Minibinder design against a Flavobacterium ferritin/DPS domain-containing protein

How does a small helical protein grip a surface where carboxylates and exposed loop backbone lie beside a few hydrophobic side chains? Polar groups that give up water need new partners, and nonpolar ones need a close fit. Here the surface belongs to a ferritin/DPS domain-containing protein from Flavobacterium, and the binder has 63 residues. All structures and binding effects below are predicted by computation rather than measured.

Target sequence: MAVNETRFGLSKKEITSSTDNLTIILGSEMVFYVKMRNYHWNISGNSFIELHRLIEEQYKKVEFLIDEIAERISKLGGKAIGSMQEFLKNSVLEEAKTTTVGQKEMLEDLWNDHNTMAKKLREFIETIDEETSDLVTVDFLTSVLESHESMGWMLKKYLS

Starting binder: SREERREEAKQIKDALLAPLKAQVRAIIKKYGEDDPMAVVLVTAVNAQMQGVLAAHKDFLENN

The two are predicted to dock like this:
């Protein structure tokens, strides 16, 4: 009888390793998404129109990534987390402050979060690649990493 | 030195894993991750990769 936990030629241990890492990324992306929605609602000042649209473009991209991450967890036989408490518990990102901050501080916070996500993604990619044969998850996380680097670069141009 | 032996072990591990990883990627490219043939072949290659990882871990524990 095949072991229920072997999927796509991966062992139970490998599936657990991949889904644990994906869960941290999922929680972090949800926290990031909510932060971007907050800054989209509240940003003001010079260049408001383009920054309002840029942040919307980014949270729509993050929304798409959230769905892909959750679906990858499901394909591996895991259960995607789905409550605000679980997202926060698993996140490496912090929620936006509720106090008023200026436009520059909002953009710096988003840029720093992209860098934090990129650093964490590189760590998880290395771990999965060195310790498992789940190379599909490695390739998937690499595409997520590239998205964050591109979005962070865009924000950095406004901070120059 | 101990550092030199451990670095050499890592290089050997990486060299042994590289062709196995290439095989997994080639299998998935040819059949798709979901295909029963891919599952069978990746399982076999995965067993070899786990052997390399286990041998490396054992070396580090004893050196």
């Amino acid at each position: 009888m095949a072991v229920n936990e072997t999927r796509f030629g991966l062992s139970k241990k490998e599936i657990t390793s991949s889904t644990d890492n994906l869960t941290i990324i999922l929680g972090s992306e949800m926290v990031f998404y909510v932060k971007m929605r907050n800054y989209h609602w509240n940003i003001s000042g010079n260049s408001f129109i383009e920054l309002h649209r840029l942040i919307e473009e980014q949270y729509k991209k993050v929304e798409f990534l959230i769905d892909e991450i959750a679906e990858r967890i499901s394909k591996l036989g895991g259960k995607a987390i789905g409550s605000m408490q679980e997202f926060l518990k698993n996140s490496v990102l912090e929620e936006a402050k509720t106090t008023t901050v200026g436009q520059k501080e909002m953009l710096e916070d988003l840029w720093n979060d992209h860098n934090t996500m990129a650093k964490k993604l590189r760590e998880f990619i290395e771990t999965i690649d060195e310790e498992t044969s789940d190379l599909v998850t490695v390739d998937f996380l690499t595409s997520v990493l590239e998205s964050h680097e591109s979005m962070g670069w865009m924000l950095k141009k406004y901070l120059s | 030195s101990r550092e030199e032996r451990r670095e050499e072990a890592k290089q050997i591990k990486d060299a042994l894993l590289a062709p196995l990883k290439a095989q997994v990627r080639a299998i998935i490219k040819k059949y798709g991750e979901d295909d029963p043939m891919a599952v069978v072949l990746v399982t076999a290659v995965n067993a070899q990769m786990q052997g390399v990882l286990a041998a490396h871990k054992d070396f580090l524990e004893n050196n």

Each round makes one mutation in the binder and compares it with the current lead, initially the starting design.

Round 1. Tyrosine goes in place of Lys21, a first-helix residue that rests on target Leu135 and binds Asp129 through a salt bridge and a backbone hydrogen bond. The variant is predicted to be the weaker binder and is set aside. No reliable bound structure emerges, but losing the positive charge beside Asp129 is a plausible cost.

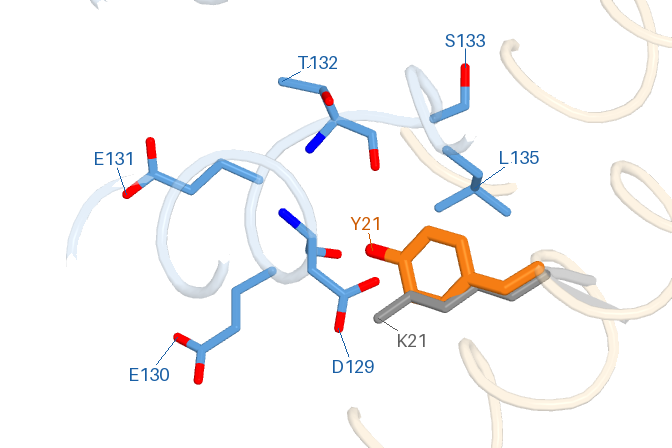
Tyrosine in place of Lys21, overlaid on the earlier pose near target Asp129 and Leu135, with the old side chain gray, the new one orange and target residues blue. Dashes in these pictures mark polar contacts in a single prediction; the description keeps to bonds found in a majority of the models.

Round 2. Glutamine goes in place of Leu53, which lies against target Glu131 from the second helix. Predicted binding is essentially unchanged, so leucine stays. Gln53 keeps that contact and adds a hydrogen bond to the backbone of target Glu130, perhaps only repaying the cost of taking an amide out of water.

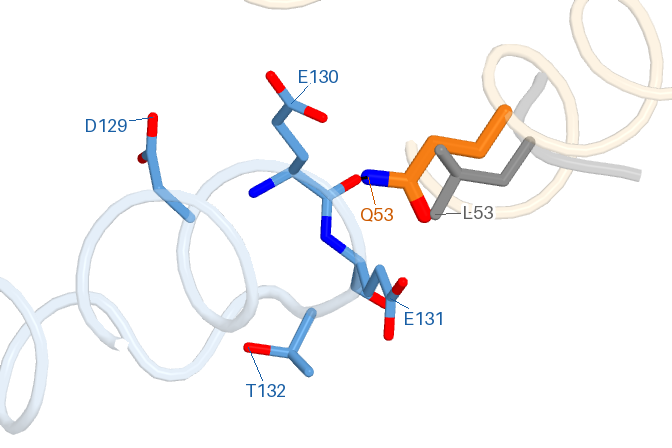
Glutamine in place of Leu53, beside target Glu130 and Glu131.

Round 3. Arginine goes in place of Asp14, a first-helix residue with no lasting target contact. This variant is predicted to bind more tightly and becomes the current lead. Arg14 forms a salt bridge with target Glu130. The gain likely comes from trading a carboxylate near an acidic patch for a side chain that can engage it.

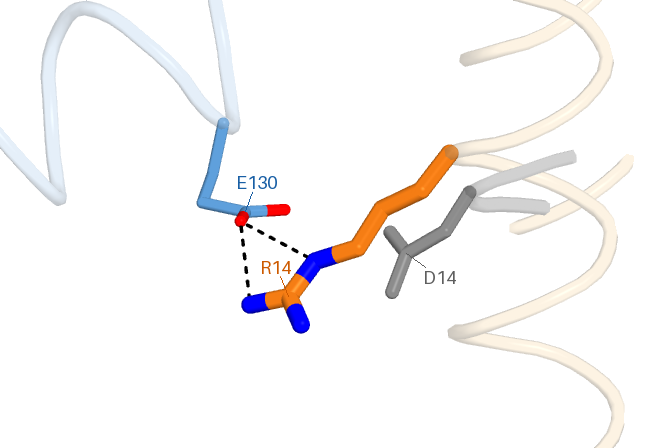
Arginine in place of Asp14, with target Glu130.

Round 4. Glutamate goes in place of Asp58, on the second helix and without a steady partner on the target. The mutation is computed to preserve affinity and is not carried forward. Glu58 finds no partner either, so the same charge on a longer arm seems to matter little.

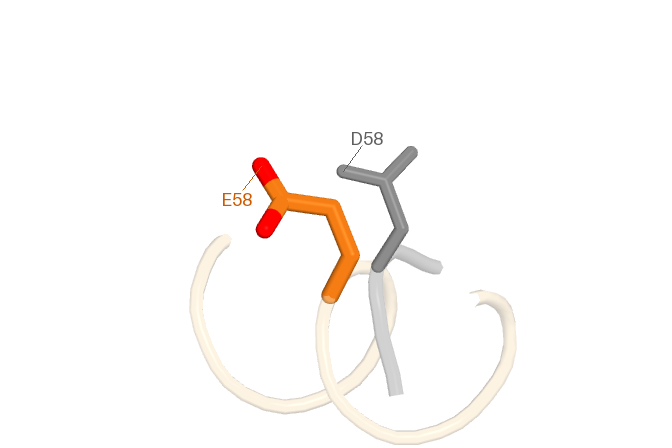
Glutamate in place of Asp58, with no target residue near enough to show.

Round 5. Threonine goes in place of Asn46, which hydrogen-bonds from the second helix to target Glu14, Ser133 and the Gly9 backbone. The complex is expected to form more readily, and this variant becomes the current lead. Thr46 lies against target Phe8 and hydrogen-bonds to its backbone. Binder Val42 and Thr43 also meet Phe8, Gln50 takes over the bond to Gly9, and Glu33 moves away from target Val136 and the like-charged Asp134. Threonine's pairing of hydroxyl and methyl probably suits a loop that offers both backbone and an aromatic ring.

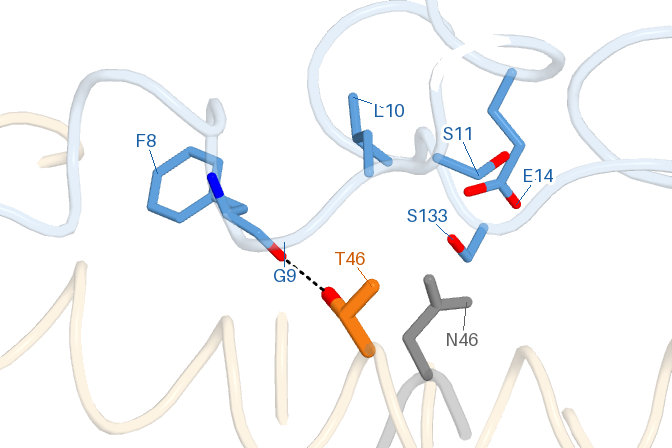
Threonine in place of Asn46, near target Phe8, Gly9, Glu14 and Ser133.

Round 6. Arginine goes in place of Lys21, the partner of target Asp129 and Leu135. With it, the target is predicted to be held far more weakly, so lysine stays. Arg21 makes the same contacts and binder Thr43 gains one with target Gly9, which leaves the drop unexplained. Positive charge alone appears insufficient here.

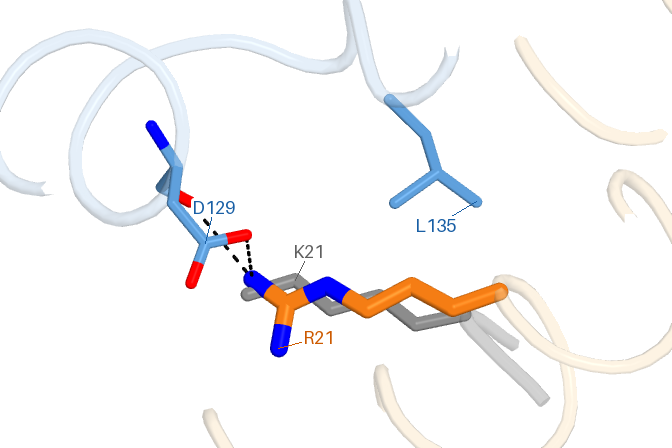
Arginine in place of Lys21, with target Asp129 and Leu135.

Round 7. Proline goes in place of Arg25, which lies along target Leu135 and forms a salt bridge with Asp139. The variant is modelled as a much weaker binder and is dropped. Its placement on the target is uncertain. Proline removes the charge and, lacking a backbone NH, probably also distorts the first helix.

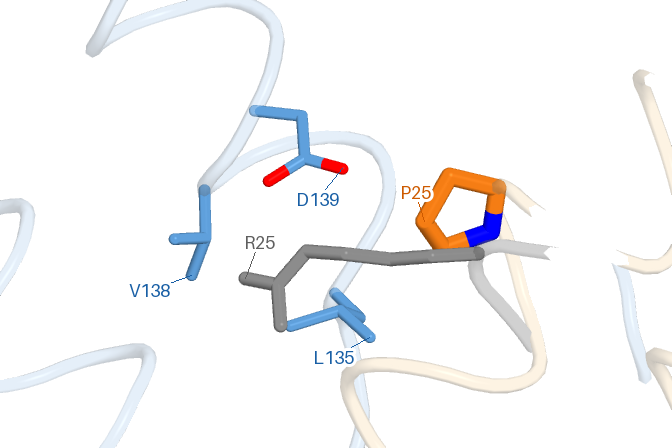
Proline in place of Arg25, overlaid on the earlier pose near target Leu135 and Asp139.

Round 8. Tyrosine goes in place of Leu53, which now touches target Glu131, Thr132 and Ser133. Predicted binding is reduced, and leucine is retained. Tyr53 keeps those contacts, reaches Glu130 and hydrogen-bonds to the backbone of Asp129 and Thr132. Binder Glu33 gains a salt bridge with target Arg7, but Thr46 no longer rests on Phe8. The large ring may shift the second helix at a cost that its extra contacts cannot cover.

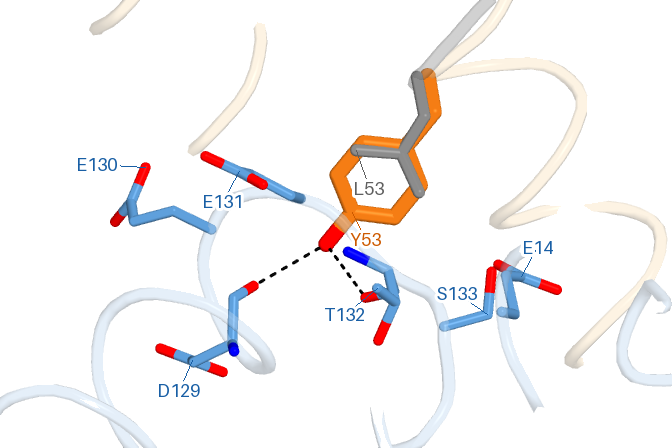
Tyrosine in place of Leu53, along target Asp129 through Ser133.

Round 9. Glycine goes in place of Gln50, whose amide hydrogen-bonds to target Glu14 and the Gly9 backbone. The variant is predicted to bind far less tightly than the current lead and is discarded. Gly50 only grazes target Ser133. Binder Thr46 picks up target Gly9 and Leu10, while Lys21 loses its bond to the Asp129 backbone. The missing amide is the likely cause, perhaps compounded by glycine loosening the helix.

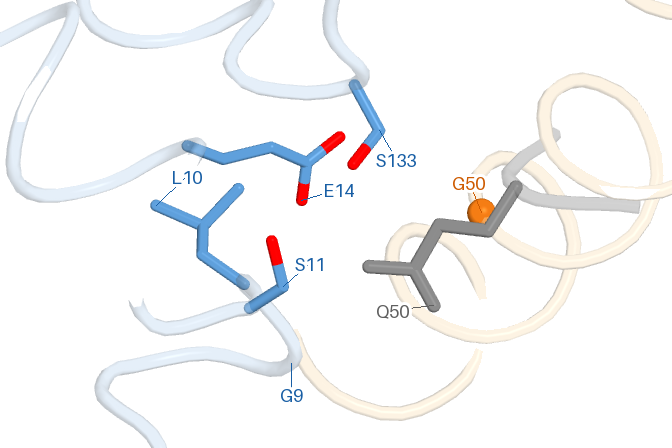
Glycine in place of Gln50, near target Gly9, Glu14 and Ser133.

Round 10. Tyrosine goes in place of Gln50, the link to target Gly9 and Glu14. The mutation is computed to lower affinity sharply and is not kept. The model gives no dependable arrangement of the complex. Tyrosine can hydrogen-bond, but its rigid ring probably cannot put the hydroxyl where the amide sits.

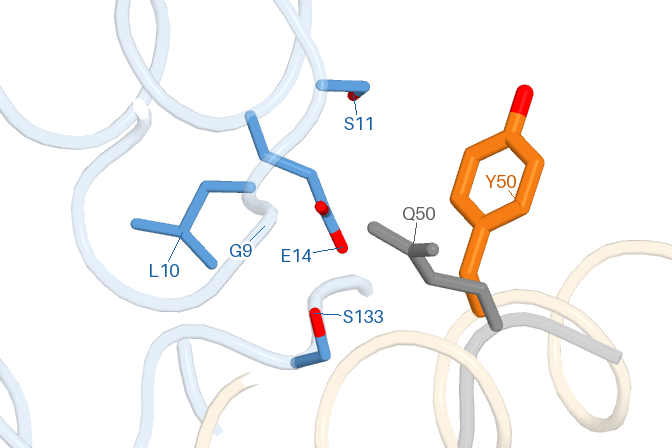
Tyrosine in place of Gln50, overlaid on the earlier pose near target Gly9 and Glu14.

Round 11. Valine goes in place of Gln50, again facing target Gly9 and Glu14. The complex is expected to form much less readily, so glutamine stays. No trustworthy binding geometry results. Valine is short and has no polar group, and together with glycine and tyrosine it suggests that both the reach and the amide of glutamine matter.

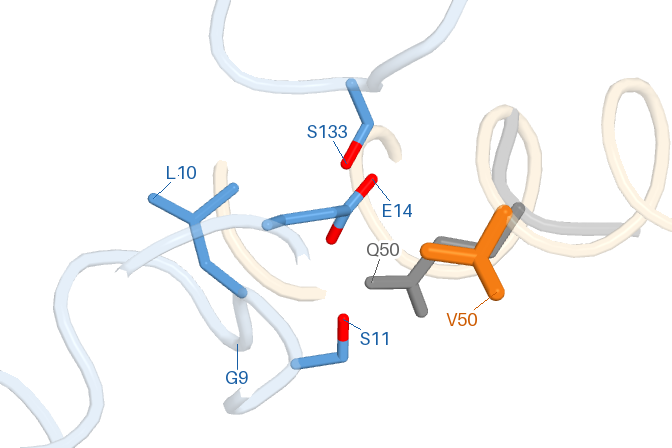
Valine in place of Gln50, overlaid on the earlier pose near target Gly9 and Glu14.

Round 12. Leucine goes in place of Ala38, which just brushes target Phe8 from the second helix. The predicted hold on the target is far weaker, and alanine is retained. Leu38 makes no steady target contact, yet its surroundings rearrange. Binder Arg25 leaves target Leu135 and Asp139 for Asp129, Val42 loses Phe8, and Ile28 and Thr46 pick up Asp139 and Gly9, respectively. The added bulk may disturb how the binder's helices sit together.

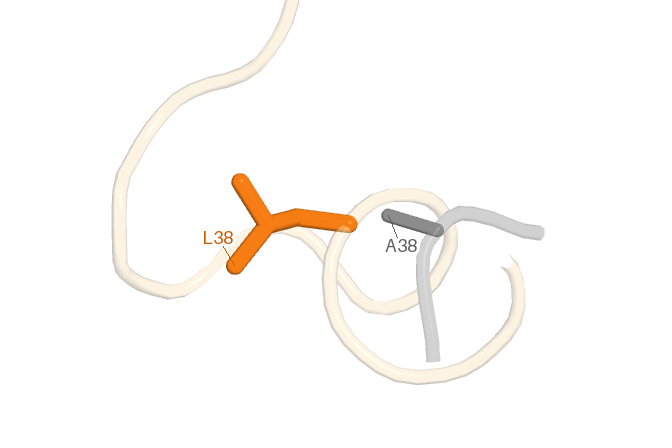
Leucine in place of Ala38, with no target residue within drawing range.

Round 13. Serine goes in place of Thr46, which touches target Phe8 and hydrogen-bonds to its backbone. The variant is predicted to be much the weaker binder and is rejected. Ser46 only skims target Gly9 and Ser133. Binder Val42 and Thr43 lose Phe8 and Leu53 loses Ser133, while Thr43, Met49 and Gln50 make new contacts with target Gly9, Leu135 and Glu14, respectively. Since serine keeps the hydroxyl, threonine's methyl appears to be what seats this helix against Phe8.

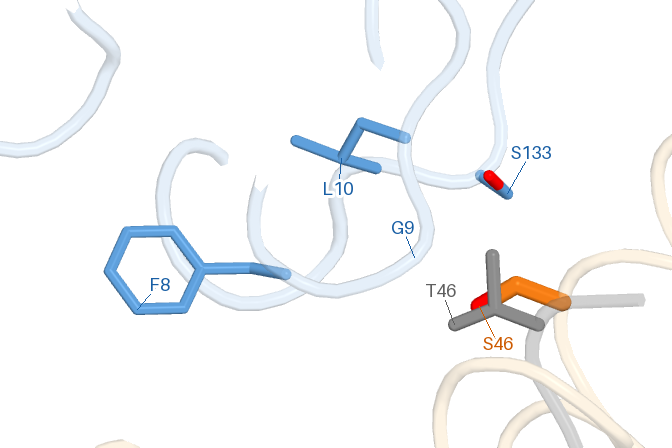
Serine in place of Thr46, near target Phe8, Gly9 and Ser133.

Round 14. Phenylalanine goes in place of Val40, a second-helix residue with no persistent target contact. Modelled binding is about the same, and valine stays. Phe40 also remains unengaged, which probably explains why its bulk is tolerated. A salt bridge appears between binder Glu33 and target Arg7 without evident benefit.

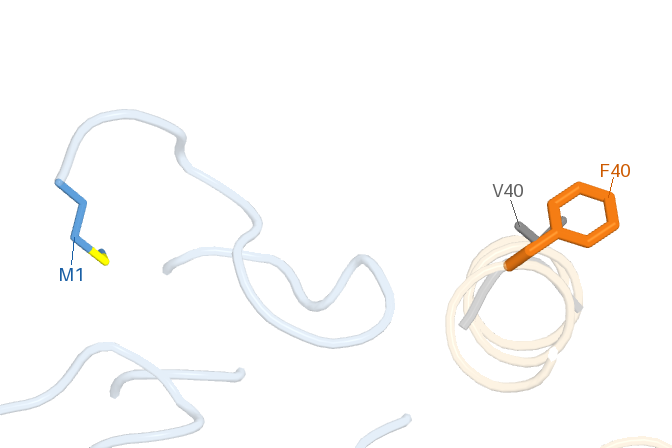
Phenylalanine in place of Val40, with target Met1.

Round 15. Isoleucine goes in place of Val42, which sits against target Phe8. The variant is predicted to bind far less tightly, so valine is retained. Ile42 meets target Val136 instead, as does binder Glu33. Thr46 trades both its Phe8 interactions for a contact with Gly9, and Arg25 loses its salt bridge to target Asp139. One extra carbon seems enough to upset a close fit.

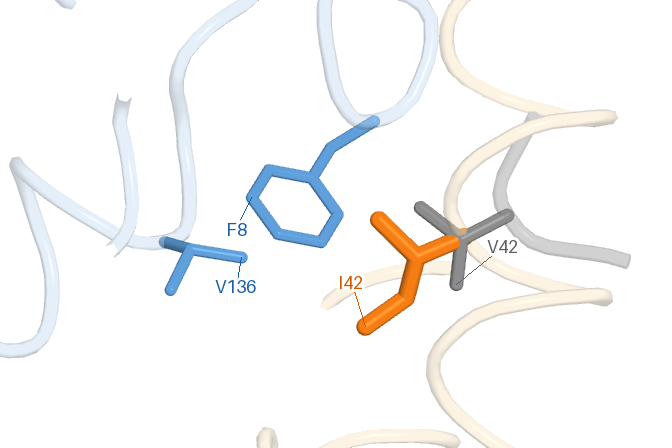
Isoleucine in place of Val42, with target Phe8 and Val136.

Round 16. Glutamate goes in place of Arg25, the partner of target Leu135 and Asp139. The mutation is computed to be strongly affinity-lowering and is dropped. The complex cannot be modelled with confidence, but a carboxylate facing Asp139 would likely turn attraction into repulsion.

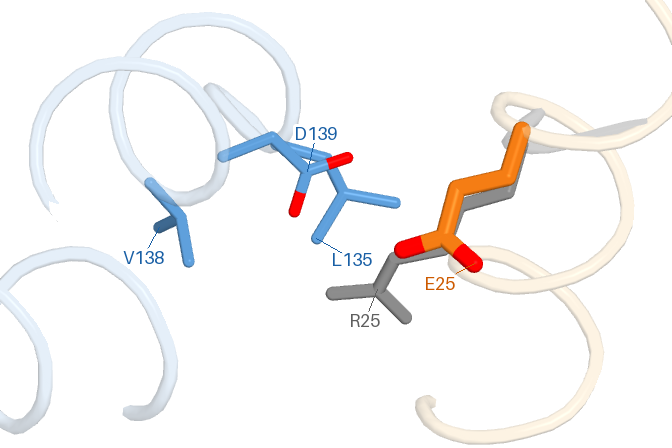
Glutamate in place of Arg25, overlaid on the earlier pose near target Leu135 and Asp139.

Round 17. Leucine goes in place of Val45, on the second helix and out of steady contact with the target. The complex is expected to form more readily, and this variant becomes the current lead. Leu45 has no steady target partner either. Binder Glu33 gains the salt bridge with target Arg7, but that also appears in rounds 8 and 14 without improvement, so contacts do not explain the gain. Leucine favors helices more than valine does and may steady the binder's fold.

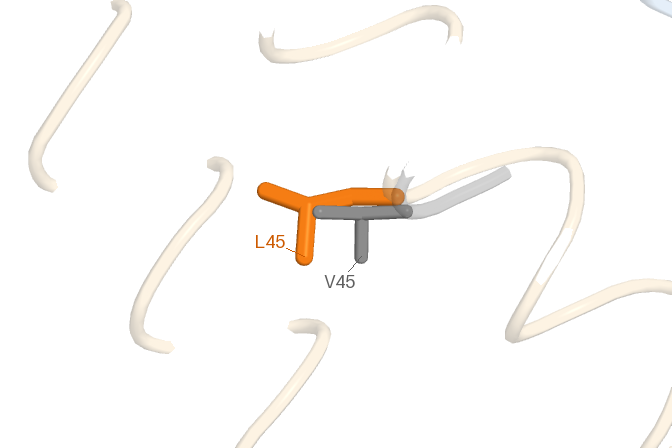
Leucine in place of Val45, with no target residue close enough to appear.

Round 18. Glutamine goes in place of Arg25, which spans target Leu135 and Asp139. The target is predicted to be held far more weakly, so arginine stays. Gln25 hardly reaches Leu135 and makes no salt bridge. Because even a neutral, helix-compatible residue costs so much, arginine's length and positive charge probably both count.

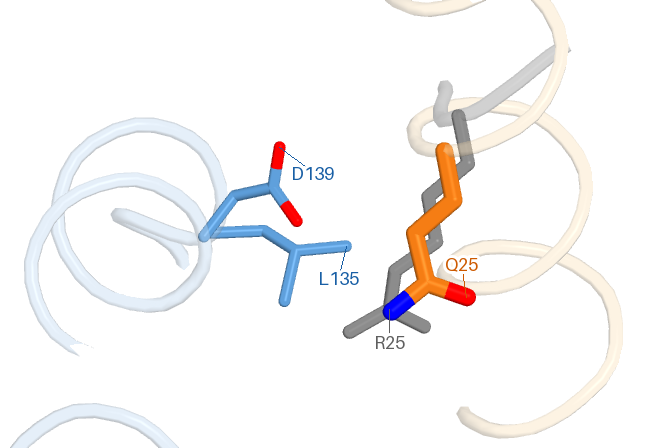
Glutamine in place of Arg25, with target Leu135 and Asp139.

Round 19. Histidine goes in place of Arg14, which forms a salt bridge with target Glu130. The variant is predicted to be neither stronger nor weaker, and arginine is kept. His14 lies against Glu130 and hydrogen-bonds to it, suggesting that a polar partner can serve here without a full positive charge.

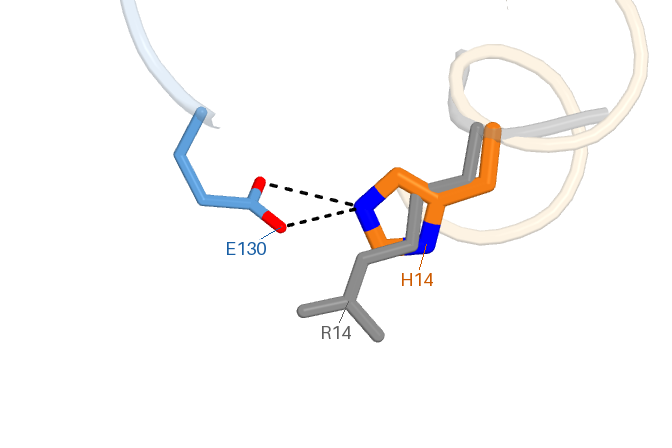
Histidine in place of Arg14, with target Glu130.

The best design is the lead from round 17, with arginine in place of Asp14, leucine in place of Val45 and threonine in place of Asn46. It is predicted to bind far better than the starting design, and its interface is modelled with confidence.

Final binder: SREERREEAKQIKRALLAPLKAQVRAIIKKYGEDDPMAVVLVTALTAQMQGVLAAHKDFLENN

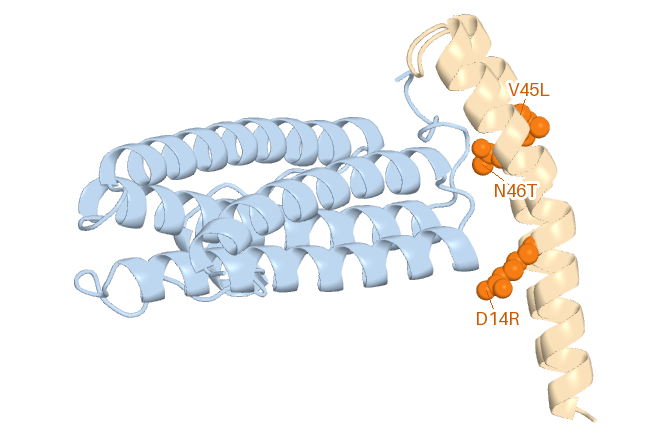
The final complex, with the target pale blue, the binder pale orange and the side chains that differ from the start as orange spheres.

Against this target, the predictions favor a first helix that answers the acidic surface with particular side chains: Lys21 for target Asp129, Arg25 for Asp139, and arginine or histidine at binder position 14 for Glu130. Binder Val24 and Ile28 cover target Leu135 and Val136. Binder Lys13 also pairs with Glu130, and the loop residues Glu33 and Asp34 meet a basic patch of target Arg7, Arg72 and Lys75, though none of these five is tested by mutation.

On the second helix, the predictions favor compact Val42 and Thr43 against target Phe8, and the amide of Gln50 for target Gly9 and Glu14. Threonine is preferred at binder position 46, although its own Phe8 contacts are not steady in the final model. Leucine is favored at 45, apparently indirectly, and leucine or glutamine suits 53.

The changes to avoid, by these predictions, are added bulk at binder positions 38, 42 and 53, serine at 46, and the tested replacements for Lys21, Arg25 and Gln50. Even conservative swaps can be costly at this site, and more contacts do not reliably mean tighter predicted binding.